# Substitutions in a minibinder against Ecm15p

An isoleucine on a loop stands out at this site on Ecm15p (ExtraCellular Mutant) from Desulfurella, with a leucine and methionines from a 69-residue minibinder gathered around it. All structures and binding effects described here come from computation rather than measurement.

Target sequence: MAVCGITVIPIGTSSPSVSACIAKVVSLIKESSFKVMPTPIGTAIEGELEEILKLIPKVRDTIYSEGLNRVVMNVYIDERNDKQLTLKGKMESLENKLGGKV

Starting binder: STSTGVYSKEDILMLLIMMQMEPDAEIERGEDGNTFTIRYRYRNPKGELKDAVMVIDLKNRIVTLTLEN

In silico complex, binder last:
């Protein structure tokens, strides 16, 4: 299990808007079987790395289907082989370091 | 441009987790322990690398994002 962050930057969005493109990408990712958490700066995903990587070309294709010719994607991968990473576990660990509930 | 929103605690925790994964982000926790200021770079819709500042108020669950055009 890996925890990934995906940031998608559509280039040349005079029509349609960046927001419309991002909404379609988020919808695509949410239709997957992954645990998914959208944020203002990108989308957090938990799942098997090989399956998460299959999303990347689909995100690209979604952006191109909107009539754009360029996309920038930043993909951050956090995986370790000595324990299973989860979004819930990372949130609990951070909450404890911050002294309880936010 | 500047945007401000109120977020759930779960959303704020996930946002902080994602910002820690950003390799060029500079994360600063204020002396009161409540405020995070994150300075990072983003690409605008023209593909240009620009500065961004995110300010997170944990207690009030407010996130303010300022993007240089």
């Amino acid at each position: 299990m890996a925890v990934c962050g995906i940031t998608v930057i559509p280039i040349g969005t005079s029509s349609p808007s960046v927001s419309a493109c991002i909404a379609k990408v988020v919808s695509l990712i949410k239709e997957s079987s992954f645990k998914v958490m959208p944020t203002p700066i990108g989308t957090a995903i938990e799942g098997e790395l090989e399956e998460i990587l299959k999303l990347i070309p689909k995100v690209r294709d979604t952006i191109y289907s909107e009539g754009l010719n360029r996309v920038v994607m930043n993909v951050y991968i956090d995986e370790r082989n000595d324990k299973q990473l989860t979004l819930k576990g990372k949130m609990e660990s951070l909450e404890n370091k911050l002294g309880g509930k936010v | 441009s500047t945007s401000t929103g109120v977020y759930s605690k779960e959303d704020i925790l996930m946002l902080l987790i994602m910002m820690q994964m950003e390799p060029d982000a500079e994360i600063e926790r204020g002396e009161d322990g409540n405020t995070f200021t994150i300075r990072y770079r983003y690409r605008n819709p023209k593909g240009e690398l620009k500065d961004a500042v995110m300010v997170i108020d944990l207690k009030n669950r407010i996130v303010t994002l300022t993007l240089e055009n």

That isoleucine is the target's Ile41. The binder's first helix runs past it, across neighbouring target strands and along a target helix bearing Met91 and Leu94. Separately, the binder's third strand and the following loop reach the target's Ile9, Gly12 and Val18.

## D11Q

When D11Q is introduced into the starting design, predicted binding improves greatly. In the binder's helix, Asp11 only grazes the target's Met37, and Gln11 lightly touches both Met37 and Pro38. Such faint contacts hardly explain so large a gain, though removing a negative charge beside nonpolar residues may help. The substitution is carried forward.

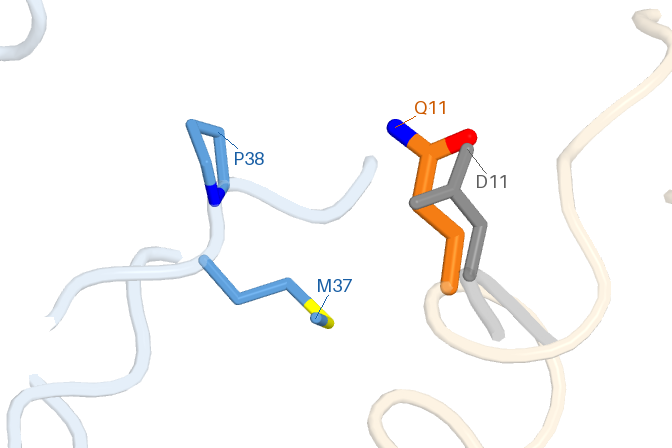
D11Q beside the target's Met37 and Pro38, with the old side chain in gray, the new one in orange and target residues in blue. Dashes in these pictures mark polar contacts in a single prediction; a bond that most other predictions lack is treated as absent in the text.

## P45A

After P45A, the computed affinity is about the same as for the best design so far. The binder's loop residue Pro45 rests against the target's Val18 and makes a backbone-to-backbone hydrogen bond with its Gly12. Alanine loses the Val18 contact but keeps the bond, suggesting that the proline ring adds little. Pro45 stays.

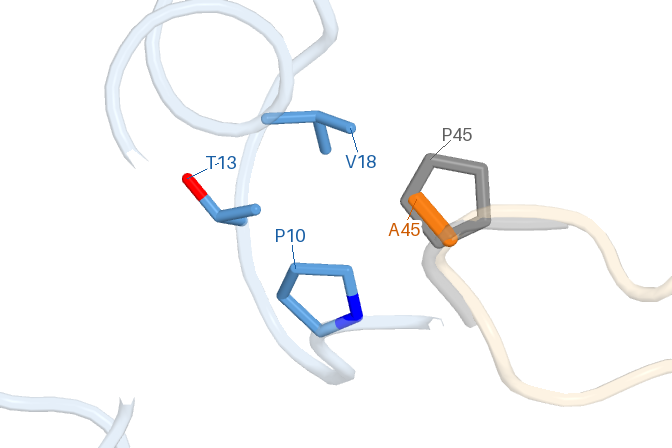
P45A with the target's Pro10, Thr13 and Val18.

## P45E

Given P45E, the mutant is expected to roughly equal the best design so far. Glutamate also keeps the bond to the target's Gly12 while losing Val18. A bond between backbones can survive very different side chains, which probably explains the tolerance. Proline is again retained.

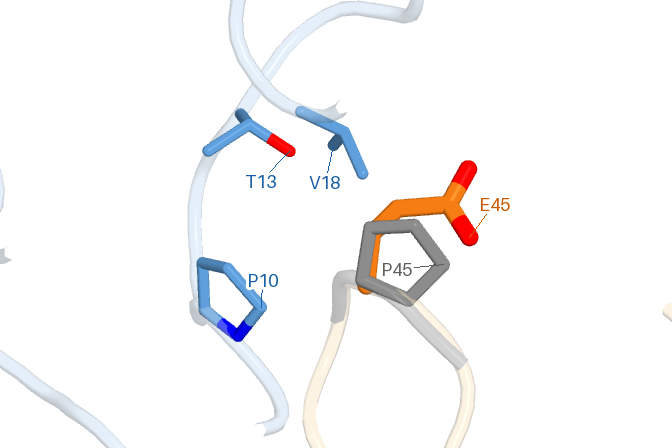
P45E with the target's Pro10, Thr13 and Val18.

## L16F

When L16F is modeled, the complex is destabilized. Leucine and phenylalanine at this helix position both lie against the target's Leu94, so the ring finds no new partner. Elsewhere, binder Glu10 loses target Met37 while binder Met18 gains target Gly5. The bulkier side chain may nudge the helix, and Leu16 is kept.

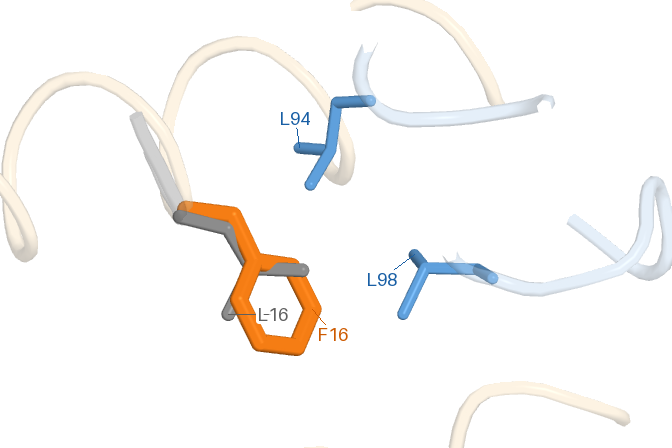
L16F near the target's Leu94 and Leu98.

## L15T

Once L15T is made, the predicted interaction is strengthened. The binder's Leu15 presses against the target's Pro40 and Ile41, whereas Thr15 only brushes these and Thr39. Binder Met18 also reaches target Gly5. A smaller side chain plausibly lets the helix settle more comfortably against this loop. L15T joins D11Q in the best design so far.

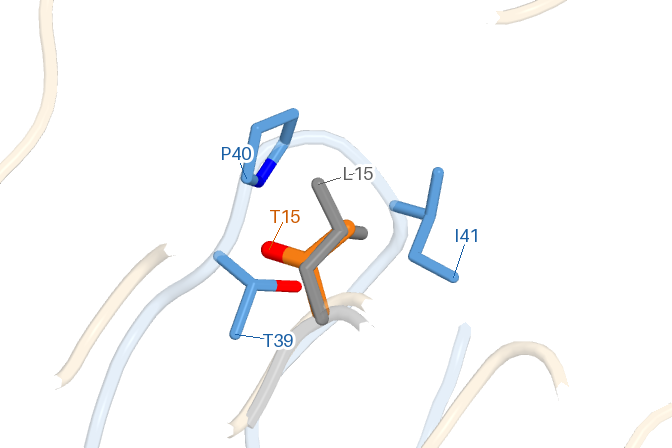
L15T beside the target's Thr39, Pro40 and Ile41.

## M14G + Q20S

When M14G + Q20S is introduced, predicted binding declines. The binder's Met14 reaches from the helix to the target's Met37, Thr39, Ala44, Leu87 and Met91, and glycine keeps only a trace of contact with Met37 and Thr39. Further along the helix, Ser20 sits more firmly against target Leu94 than Gln20 does, but binder Lys9 loses its salt bridge to target Glu95.

Glycine is the likelier cause, since it removes a well-surrounded side chain and tends to weaken helices. Neither substitution is tested alone, however, and both are dropped.

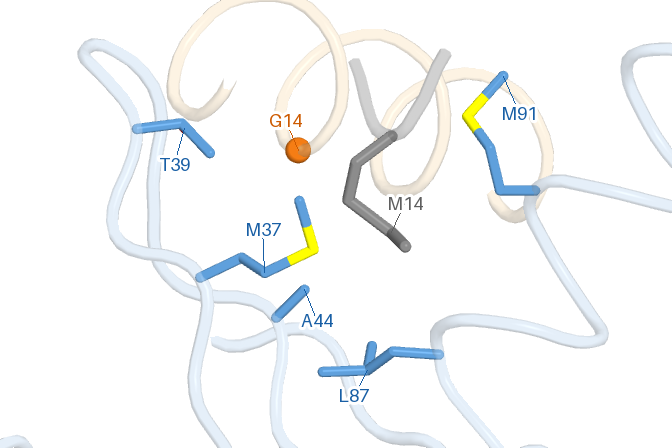
M14G with the target's Met37, Thr39, Ala44, Leu87 and Met91.

## Y42K + M54L

After Y42K + M54L, the computed affinity is higher. On the binder's fourth strand, Leu54 fits against the target's Ile41, which Met54 scarcely reaches. On the third strand, Tyr42 has no lasting target contact, and Lys42 just grazes target Ile9. The binder's Val63 and Met18 also pick up target Pro40 and Ala44, respectively.

Closer nonpolar packing around the target loop could account for the gain, even though binder Arg43 now lies near the like-charged target Arg70. The credit cannot be divided between the substitutions, and both are carried forward.

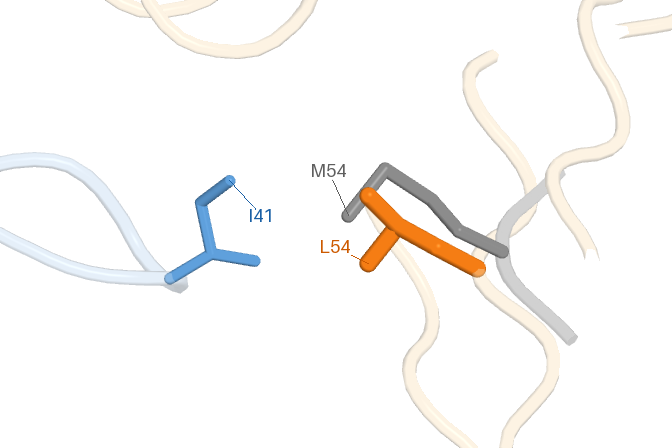
M54L beside the target's Ile41.

## E22D

Given E22D, the mutant is expected to match the best design so far. Glu22, in the loop after the binder's helix, lies against the target's Tyr76 and hydrogen bonds to it. The shorter aspartate loses the bond and most of the contact. That bond apparently contributes little, perhaps because water can replace it. Glu22 stays.

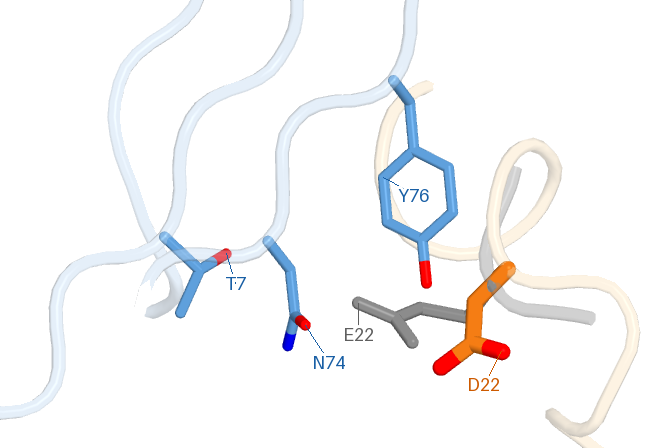
E22D with the target's Thr7, Asn74 and Tyr76.

## G47I

When G47I is modeled, the complex is severely destabilized. Gly47, at the start of the binder's fourth strand, sits lightly by the target's Ile11 and Arg70. Isoleucine pushes against target Arg70 and Val72, and binder Arg43 loses target Ile9. Back in the helix, Gln11 loses a hydrogen bond that it makes to the target's Pro38 backbone in the best design so far.

Other contacts appear, including binder Leu49 with target Ile9, so the whole binder seems to shift. This position may need glycine's small size or backbone freedom, and Gly47 is kept.

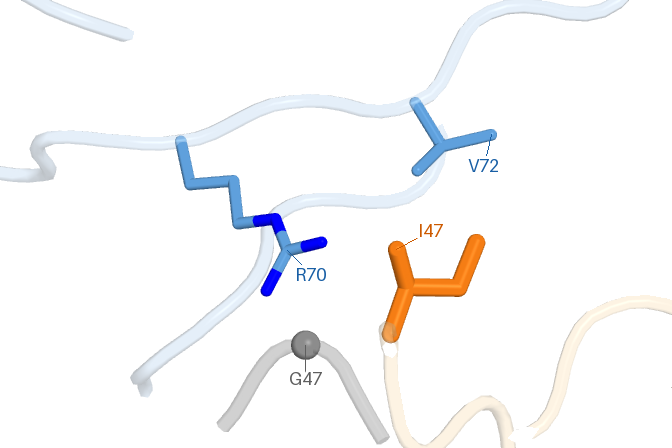
G47I with the target's Arg70 and Val72, the old binder laid onto the new pose.

## K46R

Once K46R is made, the predicted interaction is essentially preserved. Both positively charged side chains only skim the target's Ile11 from this binder loop. A new hydrogen bond from binder Arg29 to the backbone of target Leu98 brings no evident benefit, and Lys46 remains.

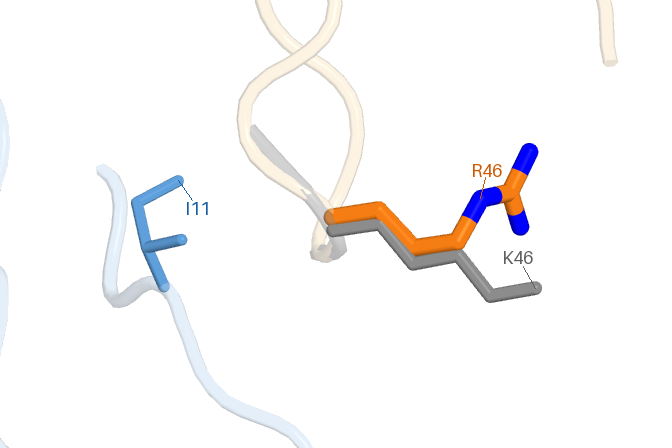
K46R near the target's Ile11.

## I17Y

When I17Y is introduced, predicted binding holds steady. The binder's Ile17 lies helix to helix against the target's Lys90, Met91 and Leu94. Tyrosine keeps Lys90 but trades the others for target Val3 and Tyr76, plus a hydrogen bond to Asp78. The gains and losses may cancel, and the substitution is not adopted.

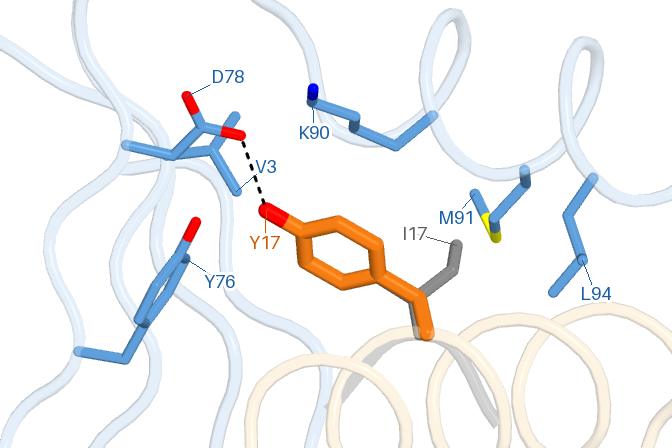
I17Y among the target's Val3, Tyr76, Asp78, Lys90, Met91 and Leu94.

## M21W

After M21W, the computed affinity rises. At the end of the binder's helix, Met21 contacts only the target's Tyr76. Tryptophan keeps that partner and spreads over target Val3, Cys4 and Gly5. Its broad, flat ring probably suits a strand surface where glycine leaves the backbone accessible. With no contacts lost elsewhere, the extra coverage is a reasonable explanation, and M21W is carried forward.

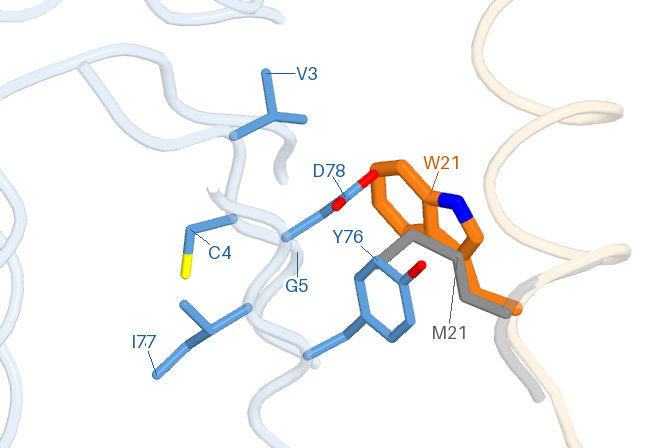
M21W with the target's Val3, Cys4, Gly5, Tyr76, Ile77 and Asp78.

## Q11F

Given Q11F, the mutant is expected to fall short of the best design so far. Phenylalanine lies against the target's Thr39 and Pro40 but cannot make glutamine's hydrogen bond to the Pro38 backbone. Nearby contacts reshuffle: binder Tyr7 loses target Pro40, and binder Thr15 moves from target Ile41 to Pro40.

Glutamine is thus favored over both aspartate and phenylalanine, suggesting that the position suits a neutral hydrogen bond donor. Gln11 stays.

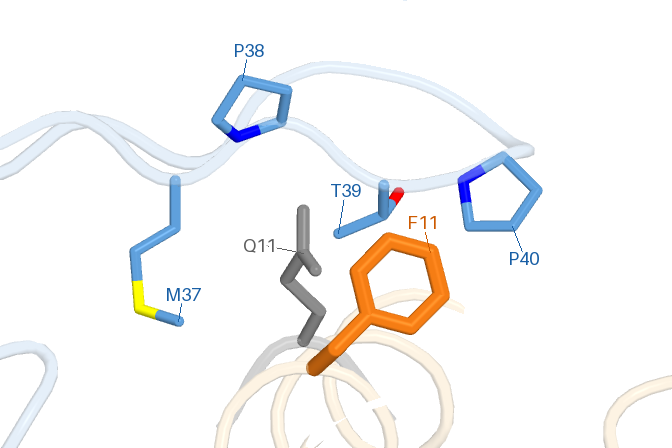
Q11F beside the target's Met37, Pro38, Thr39 and Pro40.

## L16I

When L16I is modeled, the complex is largely unaffected. Isoleucine meets the target's Leu94 as leucine does. Taken with L16F, this suggests that the binder position accepts a reshaped aliphatic side chain more readily than a larger aromatic one. Leu16 is retained.

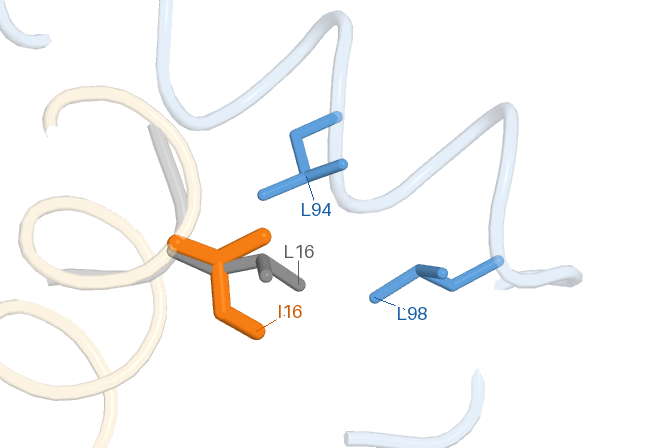
L16I near the target's Leu94 and Leu98.

## I17Q

Once I17Q is made, the predicted interaction remains about as strong. Glutamine keeps the target's Lys90 but gives up Met91 and Leu94, while binder Leu13 and Met18 lose target Leu94 and Ile41, respectively. The contacts do not explain why this costs so little. Ile17 stays, although the position appears permissive.

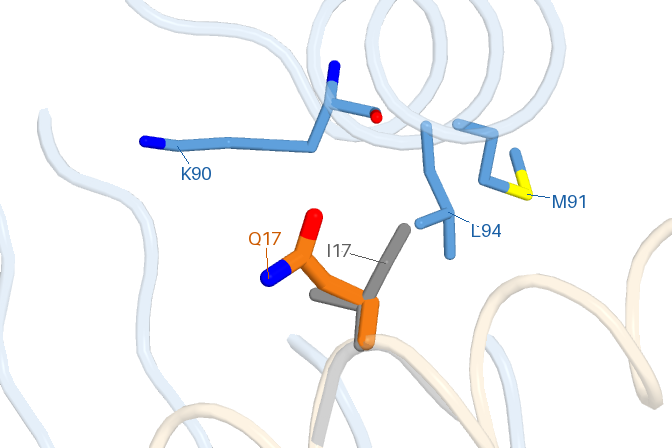
I17Q with the target's Lys90, Met91 and Leu94.

## L13Y

When L13Y is introduced, predicted binding changes little. From the binder's helix, tyrosine keeps leucine's contacts with the target's Met91, Leu94 and Glu95 and loses only Val102. Either side chain seems able to cover this face of the target helix. Leu13 is kept.

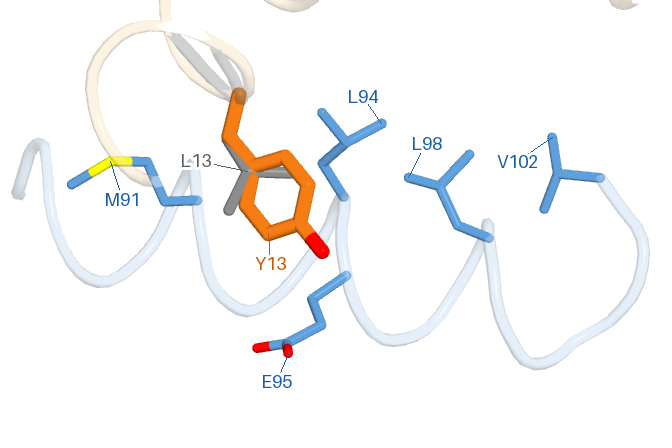
L13Y with the target's Met91, Leu94, Glu95, Leu98 and Val102.

## Y40W

After Y40W, the computed affinity is much the same. Tyr40, on the binder's third strand, has only glancing contact with the target's Ile41, and so does tryptophan. The larger ring apparently finds no additional surface to cover, and it is not adopted.

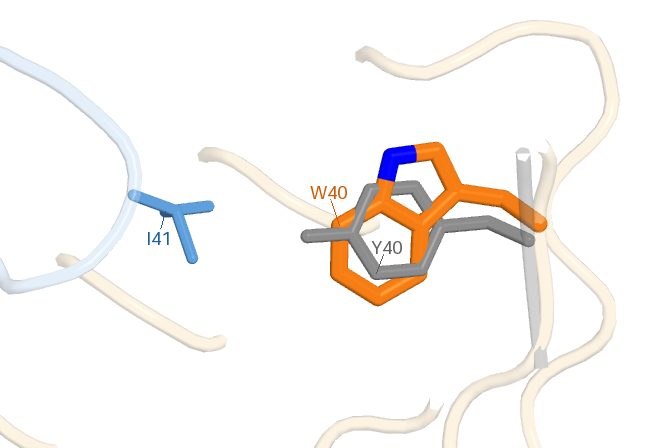
Y40W near the target's Ile41.

## K9N

Given K9N, the mutant is expected to bind about as well as the best design so far. Early in the binder's helix, Lys9 forms a salt bridge with the target's Glu95, lies against its Val102 and hydrogen bonds to that residue's backbone. Asparagine keeps none of this. These interactions may barely repay the cost of taking a flexible, charged side chain out of water. Lys9 remains.

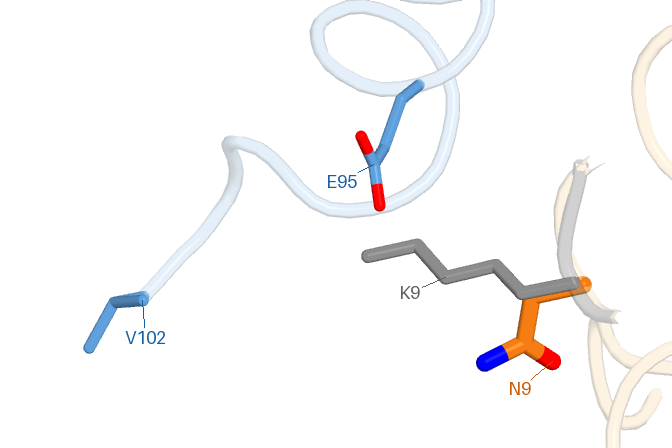
K9N with the target's Glu95 and Val102.

## N44M + P45T

When N44M + P45T is modeled, the complex is about as stable as before. At the end of the binder's third strand, Met44 skims the target's Ile9 and Ile11 just as Asn44 does. Thr45 preserves both the backbone bond to target Gly12 and the contact with Val18, while binder Arg43 loses target Val72. The result fits the earlier tolerance at position 45, and neither substitution is kept.

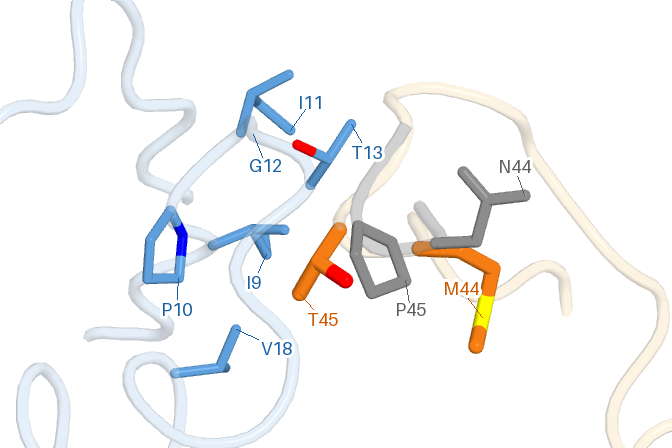
N44M + P45T with the target's Ile9, Pro10, Ile11, Gly12, Thr13 and Val18.

## The best design overall

The top-ranked design carries D11Q + L15T + M21W + Y42K + M54L. It is predicted to bind far better than the starting design, and its interface is modeled with confidence.

Final binder: STSTGVYSKEQILMTLIMMQWEPDAEIERGEDGNTFTIRYRKRNPKGELKDAVLVIDLKNRIVTLTLEN

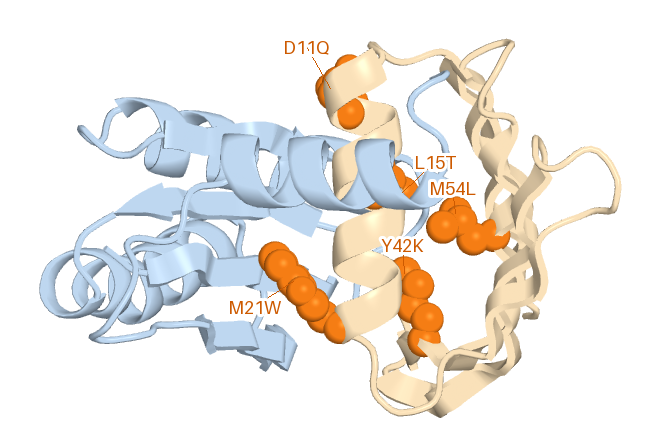
The whole final complex, with the target in pale blue, the binder in pale orange and side chains that differ from the start as orange spheres.

## What this target wants from a binder

The predictions favor a largely nonpolar helix fitted closely around the target's Pro40 and Ile41. On the binder, they prefer glutamine at position 11, within reach of the target's Pro38 backbone, the smaller threonine at 15, and tryptophan at 21 to cover the target's Gly5 and Tyr76. Binder Met14 and Met18 supply broad central contacts, while Leu13 and an aliphatic residue at 16 meet the target helix. Binder Leu54 adds packing against target Ile41, though its benefit is seen only together with Lys42.

Binder positions 9, 13, 17, 22, 40, 44, 45 and 46 tolerate the substitutions tried, sometimes despite losing a hydrogen bond or salt bridge. The predictions argue against aspartate or phenylalanine at 11, phenylalanine at 16, and glycine at 14 paired with serine at 20. They also strongly favor keeping glycine at 47 over a bulky, branched isoleucine.